# Designing an antibody against an Rrf2 family regulator

A helical glutamate lies beneath the antibody's CDR-H3 loop, at the heart of this site on an Rrf2 family transcriptional regulator from Candidatus Nealsonbacteria. All structures and binding changes here are computational predictions, not observations.

Target: MRISKKTQYGLRAMIHIAKNGKKSLKEIAKAENISVDFLEKILKDLQSNGLLVSKKGSSGGYSLARKPEKIYAGEIVETLEGIVPVECEGCQMARICSSKNIWDDVKDSLQETLYSKTLKDLIK

Starting antibody Fv: VH: EVQLVESGGGVVQPGGSLRLSCAASGFKLRRYRMHWVRQAPGKGLEWVSVIIPVVGETYYADSVKGRFSISRDDSKNSLYLQMNSLRTEDTALYYCAKSLSWLIDGVPGGLHAMDVWGQGTTVTVSS VL: QSVLTQPPSASGTPGQRVTISCSGSSSNIGNYNVNWYQQLPGTAPKLLIYSNNNRPSGVPDRFSGSKSGTSASLAISGLQSEDEADYYCAALDDSYRGVFGGGTKLTVL

In silico complex, binder last:
Amino acid sequence: MRISKKTQYGLRAMIHIAKNGKKSLKEIAKAENISVDFLEKILKDLQSNGLLVSKKGSSGGYSLARKPEKIYAGEIVETLEGIVPVECEGCQMARICSSKNIWDDVKDSLQETLYSKTLKDLIK
Amino acid sequence: EVQLVESGGGVVQPGGSLRLSCAASGFKLRRYRMHWVRQAPGKGLEWVSVIIPVVGETYYADSVKGRFSISRDDSKNSLYLQMNSLRTEDTALYYCAKSLSWLIDGVPGGLHAMDVWGQGTTVTVSS
Amino acid sequence: QSVLTQPPSASGTPGQRVTISCSGSSSNIGNYNVNWYQQLPGTAPKLLIYSNNNRPSGVPDRFSGSKSGTSASLAISGLQSEDEADYYCAALDDSYRGVFGGGTKLTVL
């Protein structure tokens, strides 16, 4: 199982904003060593899905949409990850799959774990 | 196969209480953002409440906050809306709805898009 | 009234392209993704478009969505008589609440 760079960088950006407050795209990119172009796409996805708010102007930047204790890791991952990390290709082709129960249990465990952690838990 | 069925609607006087139920089949309700949305007769859709997966954090429209309570019973795979201090403006058809899920549905970024709806249950508040 | 503004009605003839607008503010559409719902008479709403421009499985590609600034648009190409319905835009707001448009009744002439 593998989490994309987009998701890894998005999680780091969210933690950075949670620790440091409102920050511009350039400030976050410099602090986290992420390209401005890639980070811009990530932050726009996070904003568009209710995890960040942005303001323009000299005092502008990105800030959290909710308190860190109300933002769940599951929300961040579900916003950014482009593929299901646990998928059985053979199960998709078969009408009945004998291993489907174990993969469903793995998906359930991922969901439970991701929603048991808040952004506040990640900044400590 | 994925289905939501609301029940518990009825006629009630202002100030009264009513509890709506929504039975889910074909999916685990706990895994999804679950919503209540209402529609007054001849009017548009109005979002009422959401409960988020697993931990069950809840959010409410200002019009119902403090009077309505969304909850979930995972053992019965059922969603509830407890409605207290009912008013005539609460008269509506009440739908429950499930949001898309990345992990289960394979749809990234659809956290707040309601893809499965029930048929609704009618609440009438009149004196 | 509804937080998001839609025209109350729209019309077209079979085969034409119709657009339905949805106007909001920076506290909703300006910052957050837009979803679109179709409601056929006497039925529950059906998701047509999520996250501004994505179609769920089973929705024909003649339905498309777009967003610019604080406004969104639903386009229906190749209009068919079964497209006669009410159409709602929806988004989150800054308080994590769902907001809907007032709905647009589409008539196919």

HC and LC mark heavy- and light-chain residues, numbered sequentially along each chain. Unmarked residues, like that glutamate, E78, are the target's. Each design alters the reference, the best design so far, and its changes carry forward only if it becomes the new reference.

## LC Y96W

Is the predicted effect of LC Y96W on affinity positive, negative, or null?

Result: Negative. In CDR-L3, tryptophan keeps tyrosine's packing against R66 and also reaches G50, so the contacts do not explain the loss.

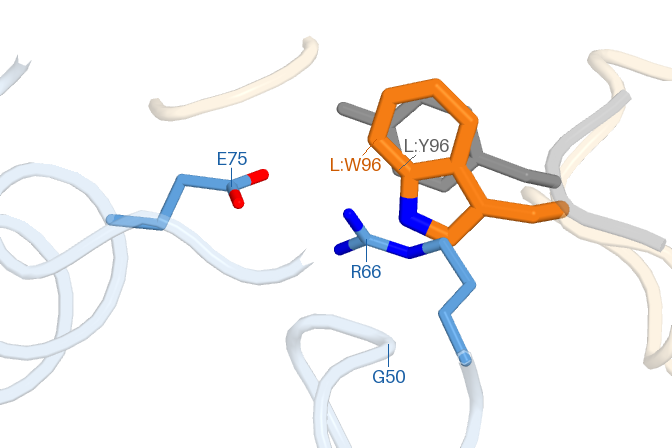
LC Y96W near G50, R66 and E75, with the old side chain gray, the new one orange and the target's residues blue. Here and below, any dashes link polar atoms that lie close in one sampled model; a bond that most other predictions lack is treated as absent in the text.

## HC R31K, P53W and P108A

Is predicted binding better after these changes, or not?

Result: Not. It is far worse, and the complex cannot be modelled reliably. In the reference, HC R31 forms a salt bridge with D108, HC P53 rests on Y115, and HC P108 on G82. Any of the changes could be responsible.

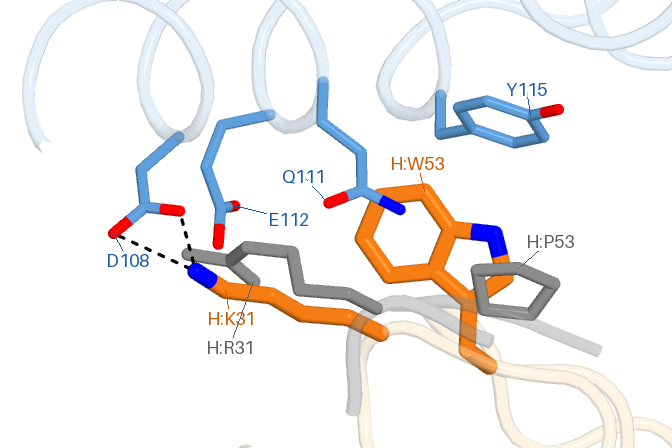
HC R31K and P53W near D108, Q111, E112 and Y115.

## HC L103I and G109P, LC Y96L

Are these changes bad news for predicted binding?

Result: Yes, bad news. In CDR-H3, HC L103 packs against P85, K107, L110 and Q111, which isoleucine only grazes. HC P109 touches E78 and T79 but, lacking an amide hydrogen, loses glycine's backbone hydrogen bond with E78. Both losses may outweigh LC L96's added contact with G50 and A65.

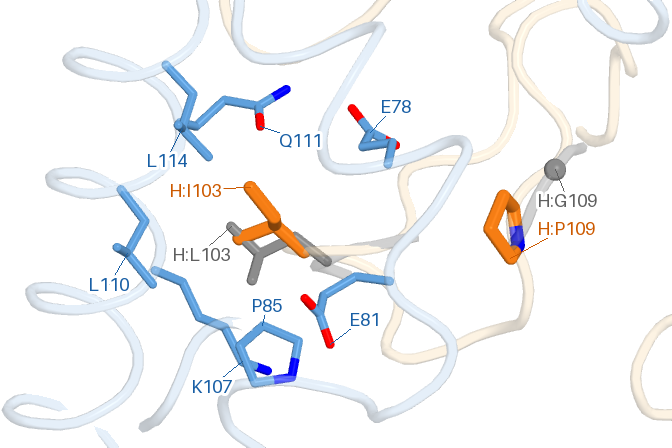
HC L103I and G109P near E78, P85, K107, L110 and Q111.

## HC R30Y, LC N33D

Is this pair's expected effect on affinity positive, negative, or null?

Result: Strongly negative, with no trustworthy pose. Tyrosine cannot reproduce HC R30's salt bridge with E112, and aspartate brings charge to where LC N33 meets S48. Either might matter.

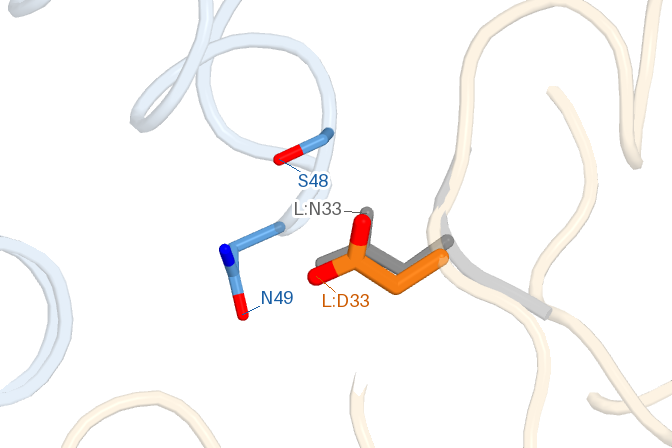
LC N33D near S48 and N49.

## HC K28I and R33H, LC Y32R

Does modelled binding improve with these changes?

Result: No, it is far worse, and the antibody's placement is uncertain. The HC changes remove the CDR-H1 charges paired with D108 and E75, a plausible cost. The effect of replacing LC Y32, which lies against G50, cannot be separated out.

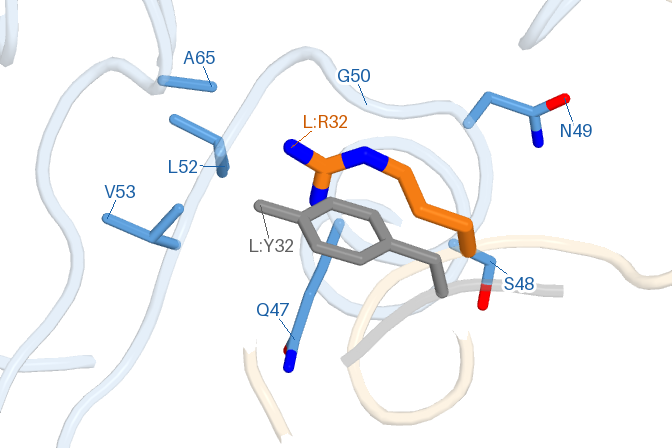
LC Y32R near Q47, G50 and L52.

## LC Y32R and N33Y

Is this CDR-L1 pair bad news for computed binding?

Result: No, good news, and this becomes the reference. LC R32 keeps the G50 contact and adds hydrogen bonds to the backbone of Q47 and L52, suiting a long side chain rich in donors. LC Y33 retains the backbone bond with S48 and extends its packing to N49. Either or both may deserve credit.

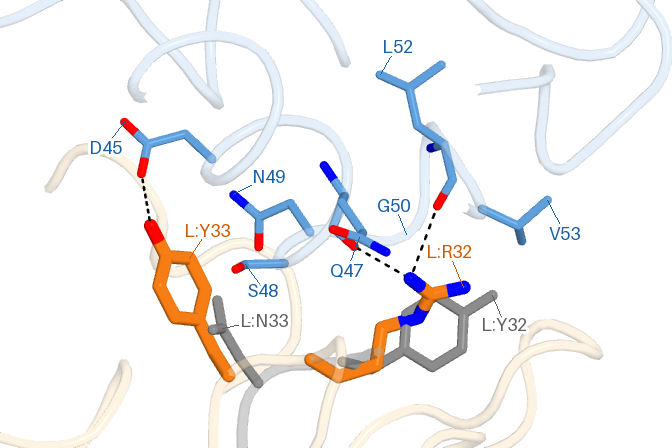
LC Y32R and N33Y near Q47, S48, N49, G50 and L52.

## LC N31D and Y33I

Is the predicted effect on affinity positive, negative, or null?

Result: About null, so the reference stays. LC D31 loses a hydrogen bond to Q47, and LC I33 loses the N49 packing. Both keep their backbone bonds with S48, while a new salt bridge between HC R33 and E78 may help compensate.

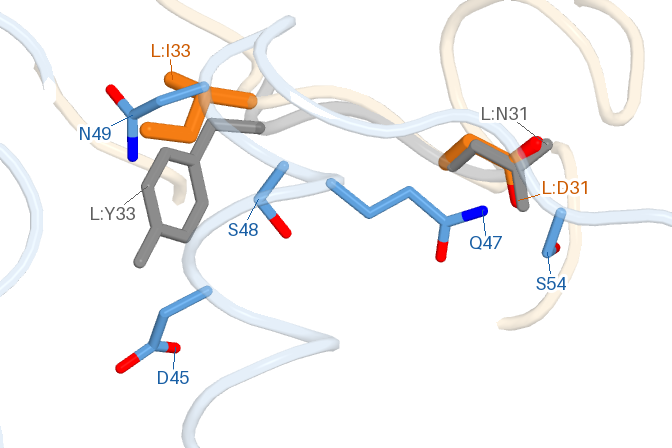
LC N31D and Y33I near Q47, S48 and N49.

## HC V55W and S101K

Is binding expected to be better after these changes?

Result: No, worse. In CDR-H2, HC V55 packs against Y72, which the larger tryptophan merely brushes. HC 101 trades faint contact with E78 for faint contact with K107, a like charge. HC L103 also loses L110 and Q111, suggesting a poorer fit.

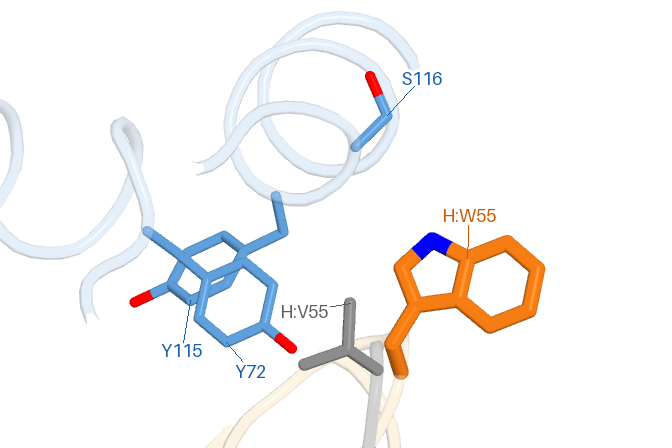
HC V55W near Y72, Y115 and S116.

## LC R32Q and D94V

Are these changes bad news for modelled binding?

Result: Yes. The shorter LC Q32 bonds to the backbone of G50 in place of Q47 and L52. That exchange may cost more than LC V94 gains by packing more closely on V53.

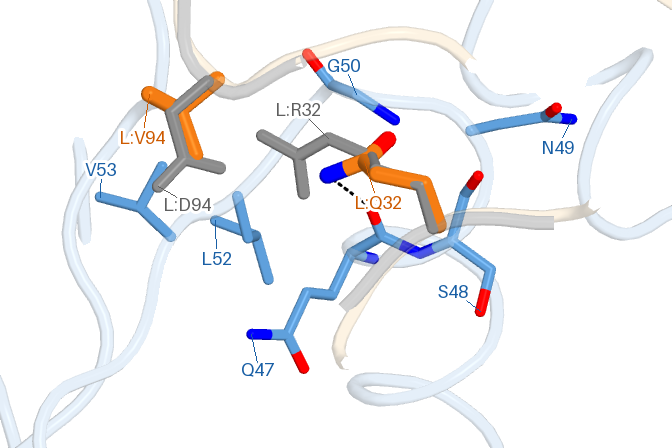
LC R32Q and D94V near Q47, G50, L52 and V53.

## HC L111P, LC R32Y

Is the computed effect on affinity positive, negative, or null?

Result: Negative. Proline keeps HC L111's contact with N49 but loses E78. LC Y32 still touches G50, without arginine's hydrogen bonds. Both losses plausibly contribute.

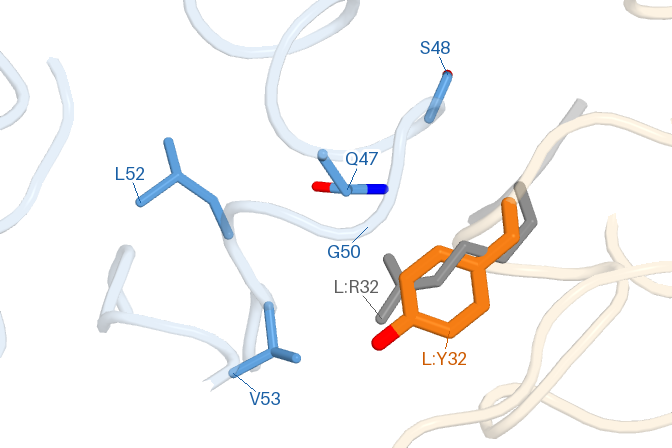
LC R32Y near Q47, G50 and L52.

## HC P53D and S101G

Is predicted binding better after this pair, or not?

Result: Not. It is worse. HC D53 keeps the Y115 contact and bonds to Q111, but its negative charge near E78 is probably unfavorable. HC G101 gives up serine's light touch on E78.

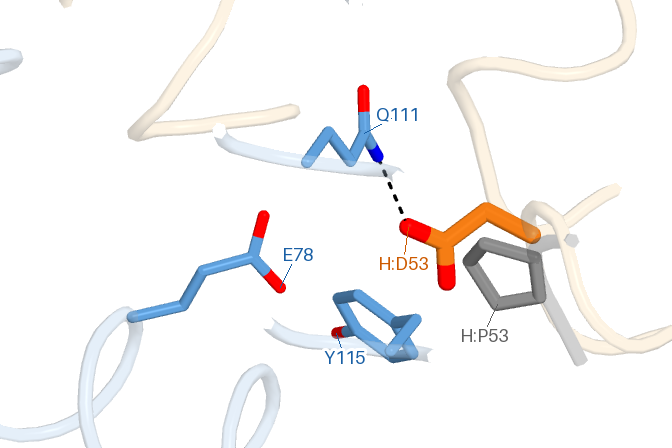
HC P53D near E78, Q111 and Y115.

## HC L111Y

Is HC L111Y bad news for predicted binding?

Result: No, good news, and it joins the reference. Tyrosine preserves leucine's packing on N49 and E78, adds E75, and hydrogen-bonds to T79 and the E75 backbone. A ring with a polar tip seems well suited to this polar patch.

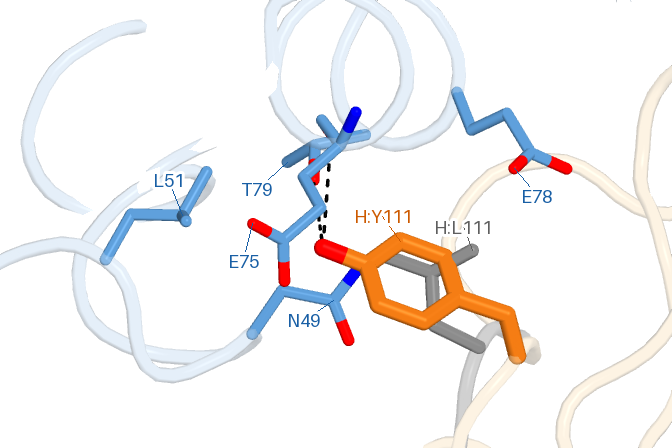
HC L111Y near N49, E75, E78 and T79.

## HC Y111R, LC R32Y and S95G

Is the expected effect on affinity positive, negative, or null?

Result: Strongly negative. HC R111 lies against E78 and T79 without tyrosine's hydrogen bonds, and LC Y32 loses the bonds to Q47 and L52. The combined loss may explain the drop. LC 95 makes no lasting contact before or after.

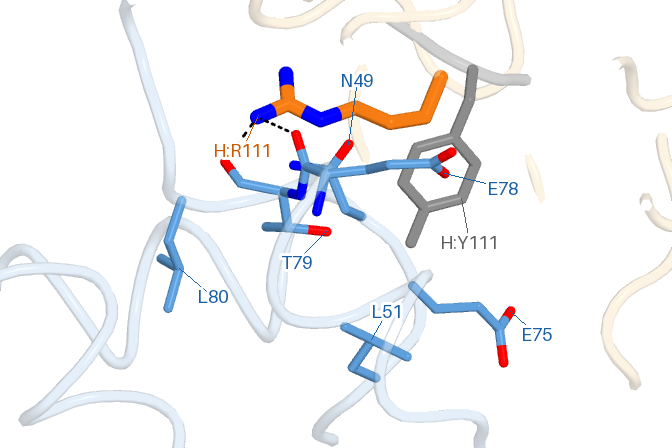
HC Y111R near N49, E75, E78 and T79.

## LC N31R, R32Y and D94Q

Does computed binding improve with these changes?

Result: No, it is far worse. LC R31 packs on Q47 and V53 but loses asparagine's bonds with Q47 and S48. LC Y32 forfeits arginine's bonds, and LC Q94 loses faint contact with V53 and A65. Stripping CDR-L1 of hydrogen bonds is the likeliest cause.

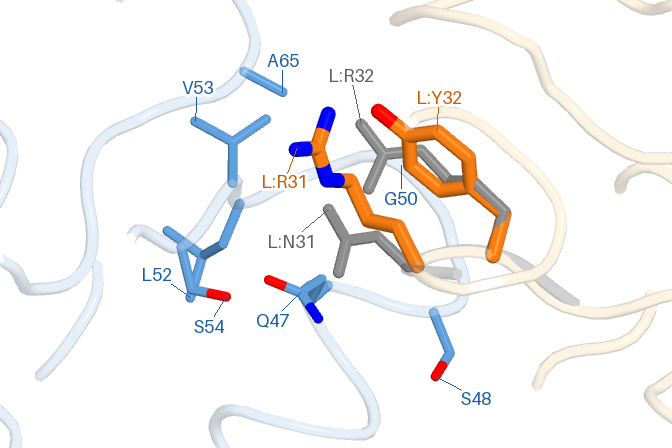
LC R32Y and N31R near Q47, S48, L52 and V53.

## HC L100P, I104D and Y111R

Are these CDR-H3 changes bad news for modelled binding?

Result: No, good news, and this becomes the reference. HC R111 gives up tyrosine's contacts for a salt bridge with D45. HC P100 now grazes E78, and HC 104 shifts its light contact from K107 to I83. Meanwhile HC W102 gains hydrogen bonds with V84 and Q111 and packing on L114. The loop may have resettled, but no single change can be credited.

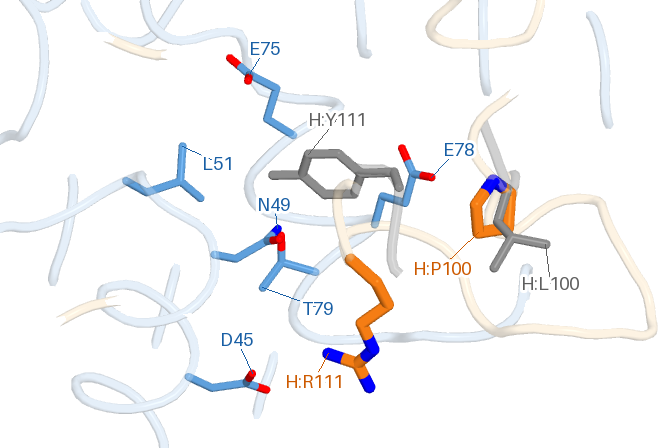
HC Y111R and L100P near D45, N49, E75 and E78.

## HC P108G, LC R32W and Y96W

Is the predicted effect on affinity positive, negative, or null?

Result: Strongly negative, with no dependable model of the complex. The changes remove the proline resting on G82, the arginine bonded to Q47 and L52, and the tyrosine now bonded to E75. Their separate effects are unknown.

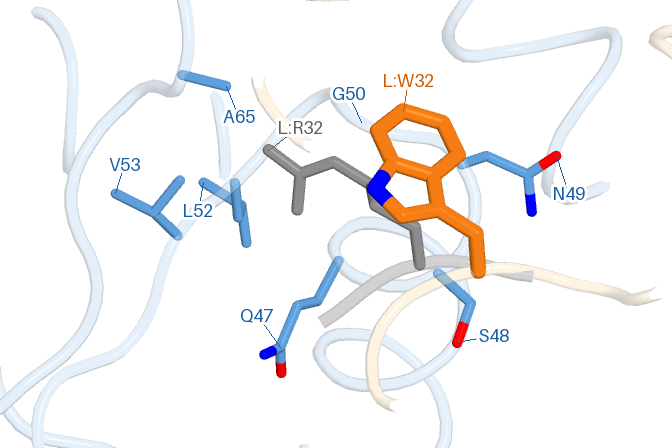
LC R32W near Q47, G50 and L52.

## The overall best design

The best design carries HC L100P, I104D and L111R with LC Y32R and N33Y. Its interface is modelled confidently, and it is predicted to bind far better than the start.

Final sequence: VH: EVQLVESGGGVVQPGGSLRLSCAASGFKLRRYRMHWVRQAPGKGLEWVSVIIPVVGETYYADSVKGRFSISRDDSKNSLYLQMNSLRTEDTALYYCAKSPSWLDDGVPGGRHAMDVWGQGTTVTVSS VL: QSVLTQPPSASGTPGQRVTISCSGSSSNIGNRYVNWYQQLPGTAPKLLIYSNNNRPSGVPDRFSGSKSGTSASLAISGLQSEDEADYYCAALDDSYRGVFGGGTKLTVL

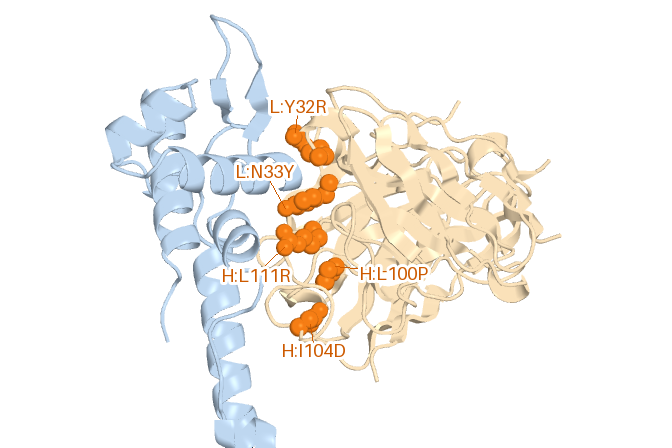
The final complex, with the target pale blue, the antibody pale orange and side chains that differ from the start as orange spheres.

## What this target wants

The predictions favor positive charges at HC 28, 30, 31 and 33, facing D108, E112 and E75, though these are tested only in groups. Compact nonpolar residues at HC 52 to 55 cover Y72 and Y115. HC W102, never varied, spans the surface from V77 to P85, supported by HC L103 and P108.

At HC 111, the predictions favor a long side chain with a polar end: tyrosine reaching E75 and T79, or arginine reaching D45 in a loop that also carries HC P100 and D104. In the light chain, they favor arginine at LC 32 bonding to the target's backbone, preserved backbone bonds from LC 31 and 33 to S48, and tyrosine over tryptophan at LC 96.

Every design that replaces LC R32 is predicted to bind worse, although always alongside other changes. The same caveat applies to the other things to avoid: tryptophan at HC 53 or 55, an acid at HC 53 near E78, and proline at HC 109 or 111.